**Client:** How does a binder cover a broad, oily stretch of helices while satisfying the polar groups scattered across it? My target is a DUF4003 family protein from Clostridium estertheticum.

Target: MNQLVKEKLDRLIALFQEVSSKYNWEGSLTNHFTALTYTLNNREFDKEKIKDVRKYINQNTGIFSNYRGTSNIILSALLSSKYESPKHEFDRILDYDKKIRKAGYKNNMYLPIASYALLTSCSGEGMNTLRKIFLMIVNKN

Starting minibinder: DEELEALESYLDSLHSKYANDDDDDDDDDDDDDDSKKGKKSAVRKAFLALLKLQSDELMEESKEIVNQ

Computed backbone of the complex, before any changes:
Amino acid sequence: MNQLVKEKLDRLIALFQEVSSKYNWEGSLTNHFTALTYTLNNREFDKEKIKDVRKYINQNTGIFSNYRGTSNIILSALLSSKYESPKHEFDRILDYDKKIRKAGYKNNMYLPIASYALLTSCSGEGMNTLRKIFLMIVNKN
Amino acid sequence: DEELEALESYLDSLHSKYANDDDDDDDDDDDDDDSKKGKKSAVRKAFLALLKLQSDELMEESKEIVNQ
Repeated sequence: MNQLVKEKLDRLIALFQEVSSKYNWEGSLTNHFTALTYTLNNREFDKEKIKDVRKYINQNTGIFSNYRGTSNIILSALLSSKYESPKHEFDRILDYDKKIRKAGYKNNMYLPIASYALLTSCSGEGMNTLRKIFLMIVNKN
Repeated sequence: DEELEALESYLDSLHSKYANDDDDDDDDDDDDDDSKKGKKSAVRKAFLALLKLQSDELMEESKEIVNQ
């Protein structure tokens, strides 16, 4: 009946299997997240682009930064699936990071994700998503 | 209609799977390392929240497709 919805589900399942077979680096949750964000953004999975963005984030942050570990992987998957210029958008995330910290918010593990939420809000995308993410961060703290 | 139910069921099952893992020993009081728990638990909870929001967005987009 609704072929487009069926295609989204089939793609999500197929992408999870592809990501799992090629990247068993963060386990099932990370692989599903990567498959989901590429399905949502209708972009072809590209492990080399993700690797390139991960390297860029590491080169442009300190070794003790909140942008290491799981946050590096999350942001790399988000940016590479959503944007044509992921490195440019990461530079903008760092600008939001500075603004959040200047506004007096704690420098914690939520900060990279909050900065991403602001990026999506200021571009006119995902205003509802920004509100949900921000509320979850505030409620957890 | 059938396709929406299949998608919703898959996404619900996905979230339940990782929420149940979150109910395991790693994120509850069974973990003795409070400093380590604070960092890993916060990142994992944010990750699960992002997963849920992405799933909800995909469902909302799919419902709009059906309603057109």

**Consultant:** It needs nonpolar side chains that fit the surface, plus partners for any polar groups it buries. Your binder approaches this with two helices. All structures and binding effects here are computed predictions, with no experimental measurements behind them.

**Client:** What does F47Y/L58R/S62A do?

**Consultant:** It ranks far lower than the start, with no reliable bound structure. Originally, binder Phe47 sits among target Leu29, Thr30, Phe33, Thr70 and Ile74, while binder Leu58 and Ser62 touch target Leu40 and Val5, respectively. Burying a hydroxyl or a charge could be costly, but the mutations aren't separated.

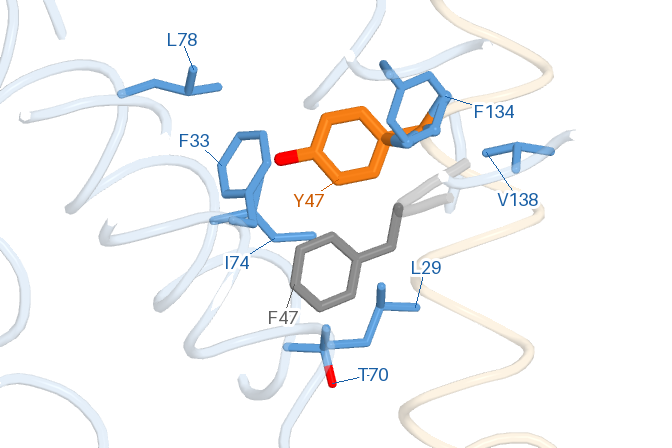
F47Y near target Leu29, Phe33 and Ile74, with the old side chain gray, the new one orange and target residues blue. The close-ups each come from a single predicted structure, whose polar contacts are dashed; the description keeps to bonds found in a majority of the models.

**Client:** And L14N/S55M?

**Consultant:** This is predicted to weaken binding greatly, and the binder's placement becomes uncertain. Binder Leu14 normally rests on target His32, and binder Ser55 grazes target Leu36. Asparagine may be a poor cover for the histidine ring, or methionine may crowd its neighbours.

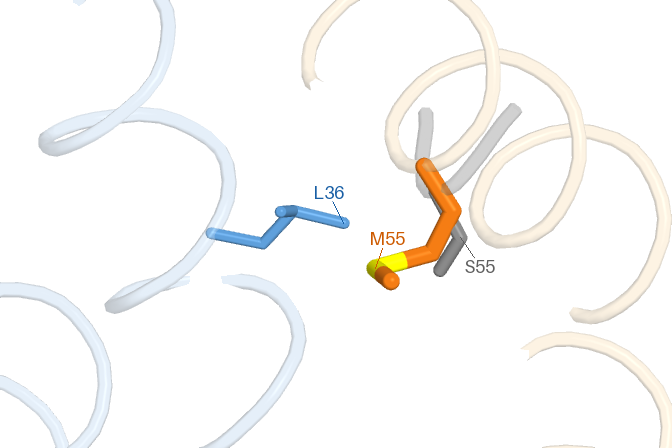
S55M beside target Leu36.

**Client:** What about A42W/R44I/A49T?

**Consultant:** It ranks far lower, without a dependable complex, so the start remains the working design. Binder Ala42 lies against target Tyr110, where tryptophan may not fit. The other two positions only skim the target beforehand.

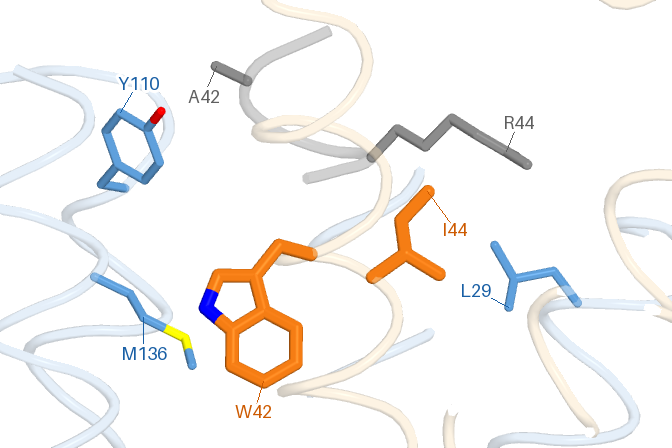
A42W and R44I, overlaid on the earlier pose, near target Leu29, Tyr110 and Met136.

**Client:** How does L51F fare?

**Consultant:** It ranks higher and becomes the working design. On the binder's second helix, Leu51 touches target Phe33 and Leu36. Phenylalanine keeps both and also reaches target Leu29 and His32, so its broad, flat ring probably fills space that leucine leaves open.

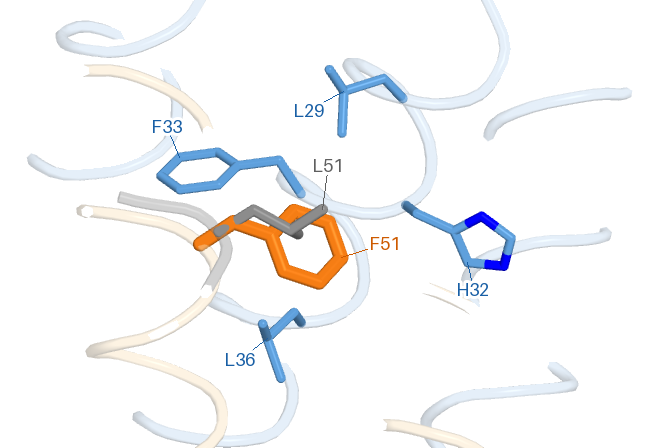
L51F among target Leu29, His32, Phe33 and Leu36.

**Client:** Then V43M/F51W?

**Consultant:** Binding is predicted to weaken sharply. Binder Met43 adds contact with target Ser71, but binder Trp51 loses target Leu29. Elsewhere, binder Phe47 and Leu48 lose contacts, and binder Gln54 loses its hydrogen bond to target Thr37. The larger ring may disturb the helix's seating, though methionine could contribute.

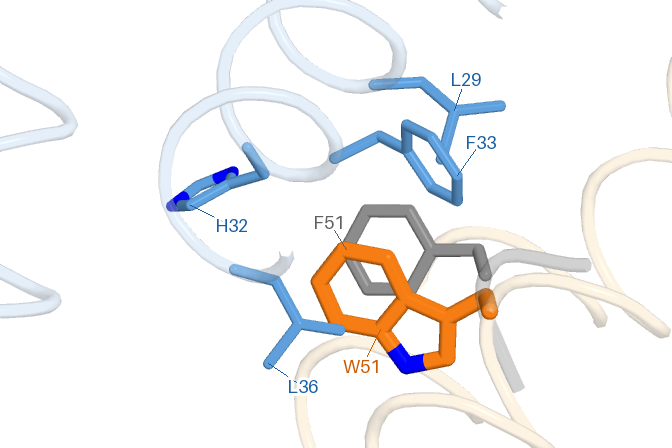
F51W with target Leu29, His32, Phe33 and Leu36.

**Client:** What happens with E3R/E57R/V66E?

**Consultant:** That design ranks far lower. Binder Glu3 hydrogen-bonds to target Asn2 and touches target Val5 and Lys6; arginine retains only the lysine, a like charge. Binder Arg57 still meets target Leu40, and binder position 66 remains peripheral. The loss at position 3 is one plausible cause.

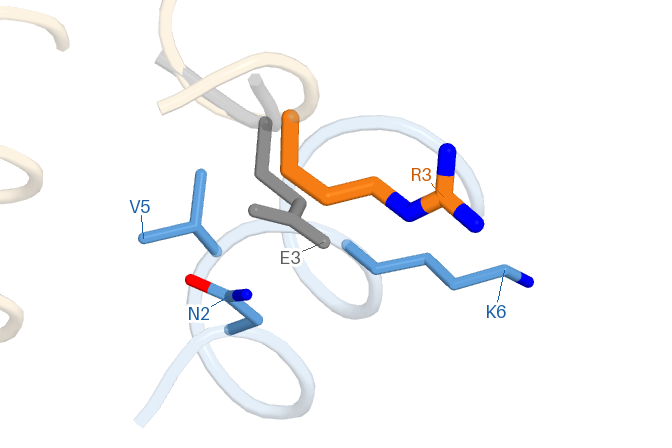
E3R near target Asn2, Val5 and Lys6.

**Client:** And E3K/L11F/K45V?

**Consultant:** It is predicted to weaken binding substantially. Binder Lys3 keeps glutamate's neighbours but lacks the hydrogen bond. Binder Phe11 makes fuller contact with target Leu12 and Leu36, while binder Val45 has no lasting partner. Positive charge near target Lys6 is again a suspect, though not isolated.

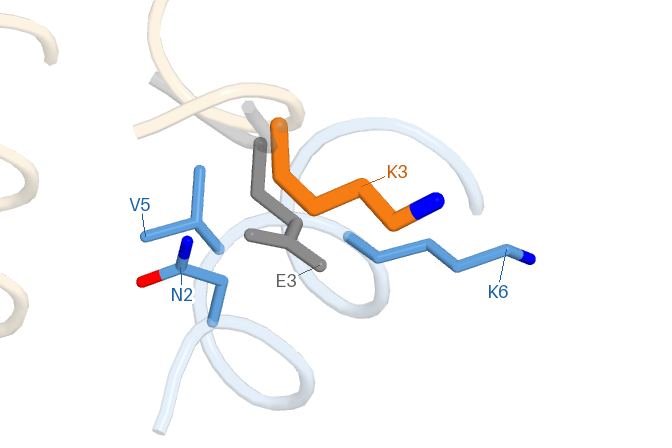
E3K beside target Asn2, Val5 and Lys6.

**Client:** What does K39R change?

**Consultant:** The rank is essentially unchanged, and the working design keeps Lys39. Both side chains lean on target Met109, consistent with one long, positive residue standing in for another.

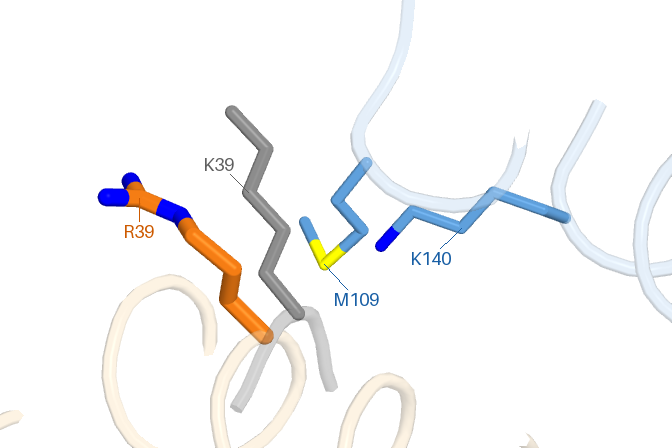
K39R near target Met109 and Lys140.

**Client:** And K39F?

**Consultant:** This ranks far lower, with no trustworthy placement. Although target Met109 is nonpolar, this binder position may need a flexible chain with a water-friendly tip. The contacts don't settle the reason.

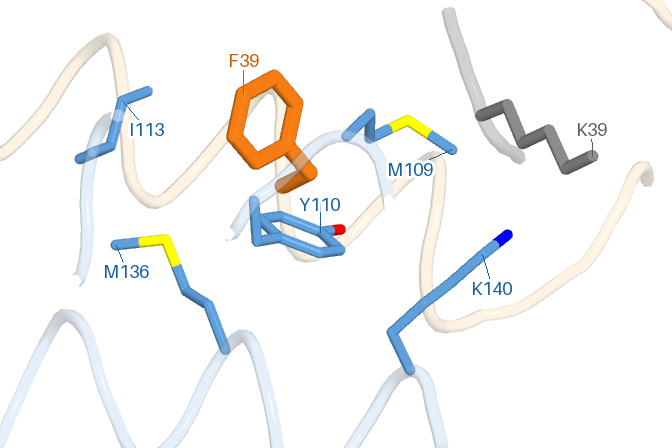
K39F, overlaid on the earlier pose, near target Met109, Tyr110 and Met136.

**Client:** How about Q54K/S62P?

**Consultant:** Predicted binding weakens greatly, and the complex is poorly defined. Binder Gln54 ordinarily touches target Leu36 and Leu40 and hydrogen-bonds to target Thr37, so lysine may bury a charge. Proline could also break the binder's second helix where it meets target Val5.

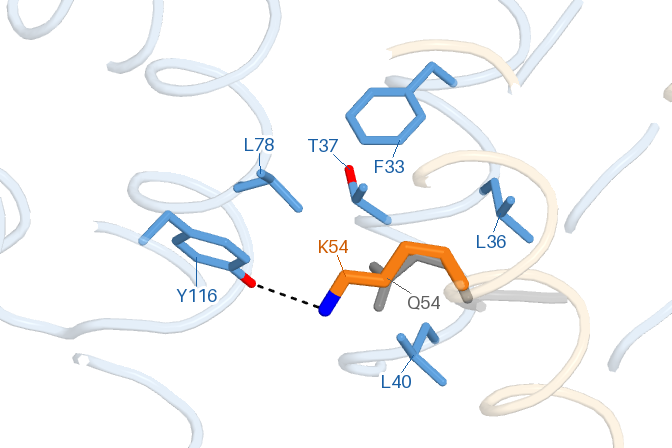
Q54K among target Leu36, Thr37 and Leu40.

**Client:** What of K39Q/Q54L/I65N?

**Consultant:** It ranks lower. Binder Gln39 retains target Met109, and binder Leu54 trades the hydrogen bond for contact with target Phe33. Binder Ile65 covers target Met1, Leu4, Val5 and Lys8, whereas asparagine reaches only Leu4. That shrinking nonpolar cover may explain the drop.

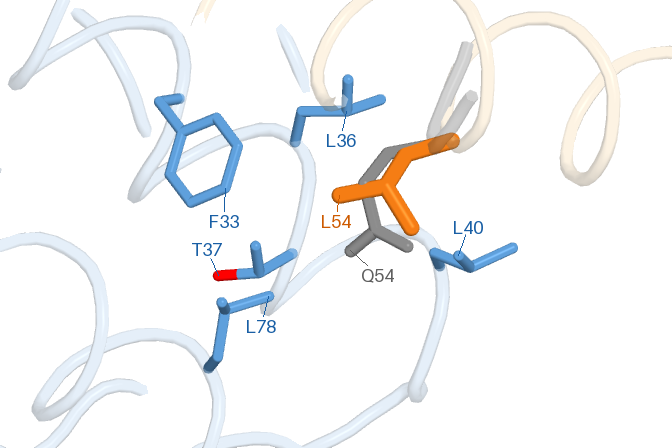
Q54L near target Phe33, Leu36, Thr37 and Leu40.

**Client:** And V43E/A46M?

**Consultant:** The pair is predicted to strengthen binding and joins L51F in the working design. Binder Glu43 keeps target Met109 and adds a hydrogen bond to target Thr70. Binder Met46 extends alanine's contact with target Tyr110 to Met109 and Ile113. Either gain may outweigh the losses elsewhere, which include binder Gln54's hydrogen bond.

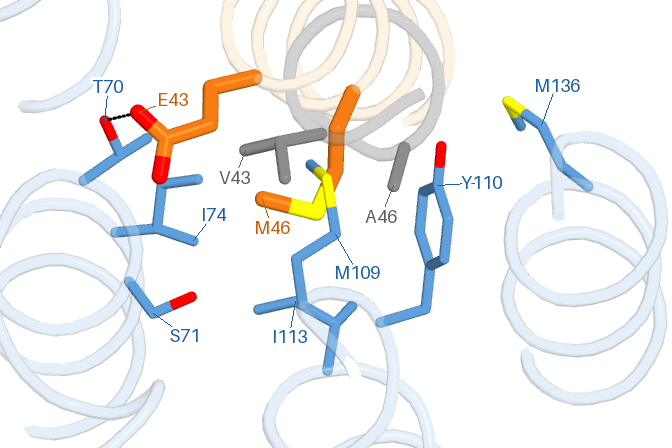
A46M and V43E with target Thr70, Met109, Tyr110 and Ile113.

**Client:** Where does E3D/F47M/L50I land?

**Consultant:** It ranks about level and isn't carried forward. Binder Asp3 preserves the charge and contacts. Binder Met47 exchanges target Thr30 for Ile73, and binder Ile50 adds target Phe33. Each mutation broadly conserves the chemistry, which may explain the tie.

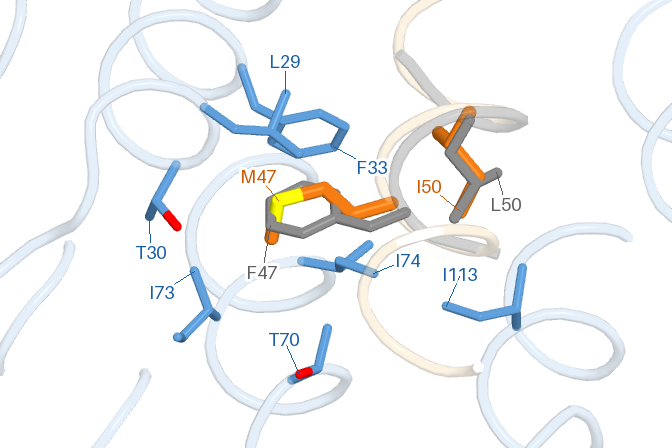
F47M and L50I among target Phe33, Ile73, Ile74 and Ile113.

**Client:** What about F47M/S62A?

**Consultant:** Predicted binding stays much the same, as does the working design. Binder Met47 still meets target Leu29, Thr30, Phe33 and Ile74, suggesting that a ring is optional. Binder Ala62 keeps target Val5. Its tolerance here points toward F47Y or L58R as the earlier problem, although the background differs.

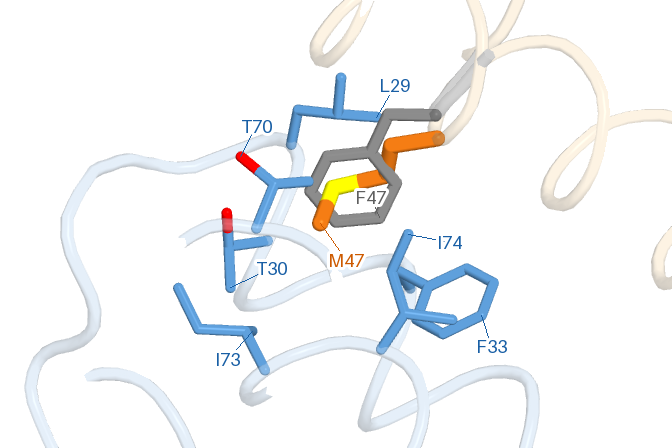
F47M near target Leu29, Thr30, Phe33 and Ile74.

**Client:** And E2P/L50I/L53I?

**Consultant:** This ranks higher, and all three enter the working design. Binder Ile50 adds target Phe33 to leucine's contacts with target Ile74 and Ile113. Binder Ile53 keeps target Ile133 but loses Met136, and binder position 2 has no stable contact either way. Isoleucine's branching may fit better, but L50I also appears in a design that ties, so the credit is unresolved.

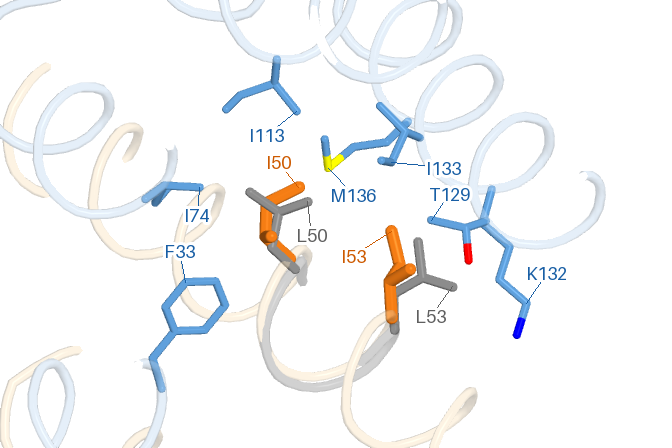
L50I and L53I with target Phe33, Ile74, Ile113 and Ile133.

**Client:** How does E57F/L58D do?

**Consultant:** It ranks far lower and yields no credible bound arrangement. Binder Glu57 and Leu58 both rest on target Leu40 beforehand, with the leucine also covering target Leu36 and Thr39. Aspartate would probably pay heavily to shed water there, though the new phenylalanine may matter too.

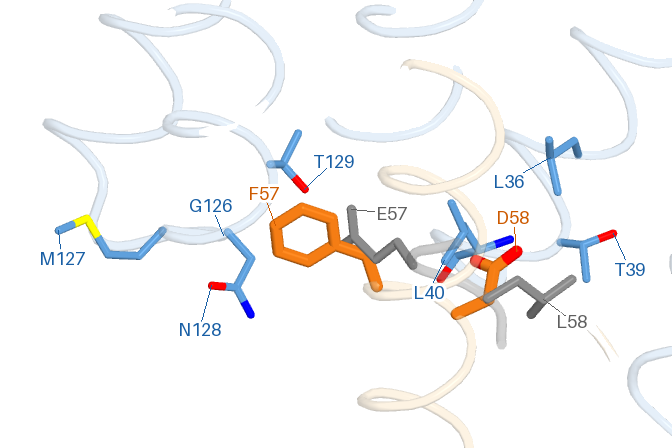
L58D and E57F, overlaid on the earlier pose, near target Leu36, Thr39 and Leu40.

**Client:** And E3D/Q54L?

**Consultant:** It ranks about the same, so neither mutation is kept. Binder Asp3 hydrogen-bonds to the backbone of target Asn2 but loses target Lys6. Binder Leu54 holds target Phe33, Leu36 and Leu40 while losing Leu78. Glutamine's amide seems dispensable in this setting.

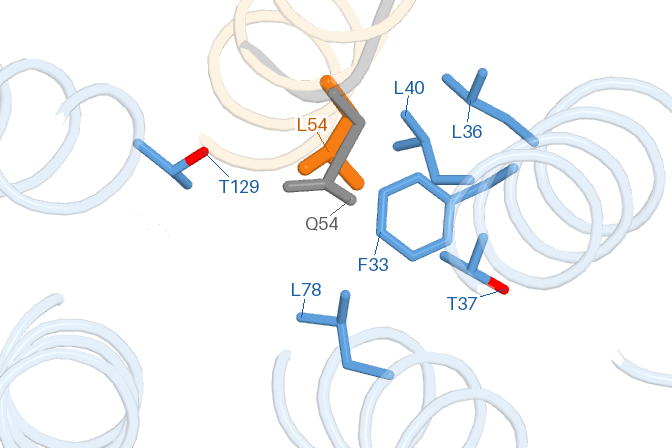
Q54L among target Phe33, Leu36, Leu40 and Leu78.

**Client:** Which design is best overall?

**Consultant:** The one carrying E2P/V43E/A46M/L50I/L51F/L53I, which ranks far higher than the start and has a confidently predicted interface.

Its sequence: DPELEALESYLDSLHSKYANDDDDDDDDDDDDDDSKKGKKSAERKMFLAIFKIQSDELMEESKEIVNQ

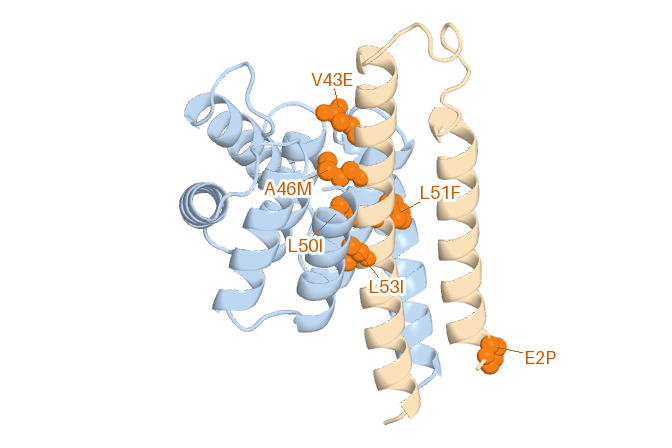
The final complex, with the target pale blue, the binder pale orange and side chains that differ from the start as orange spheres.

**Client:** So what does this target want from a binder?

**Consultant:** The predictions favor a fitted nonpolar face around target Leu29, Phe33, Leu36 and Ile74. On the binder, that means phenylalanine at 51, the only gain traced to a single mutation, phenylalanine or methionine at 47, and aliphatic side chains at 50, 53, 58 and 65. Binder Glu43 and Met46 are favored together near target Thr70 and Tyr110, while binder position 54 accepts glutamine or leucine.

On the first helix, binder Tyr10 and Tyr18 hydrogen-bond to target His32, though neither is varied, and binder Leu14 covers the same residue. Toward the edges, the predictions favor an acidic residue at binder position 3 and lysine or arginine at 39.

They disfavor phenylalanine at binder position 39. Less certainly, because these mutations come in groups, they argue against tryptophan at 42 or 51, tyrosine at 47, asparagine at 14 or 65, positive charge at 3 or 54, either charge at 58, and proline within the second helix.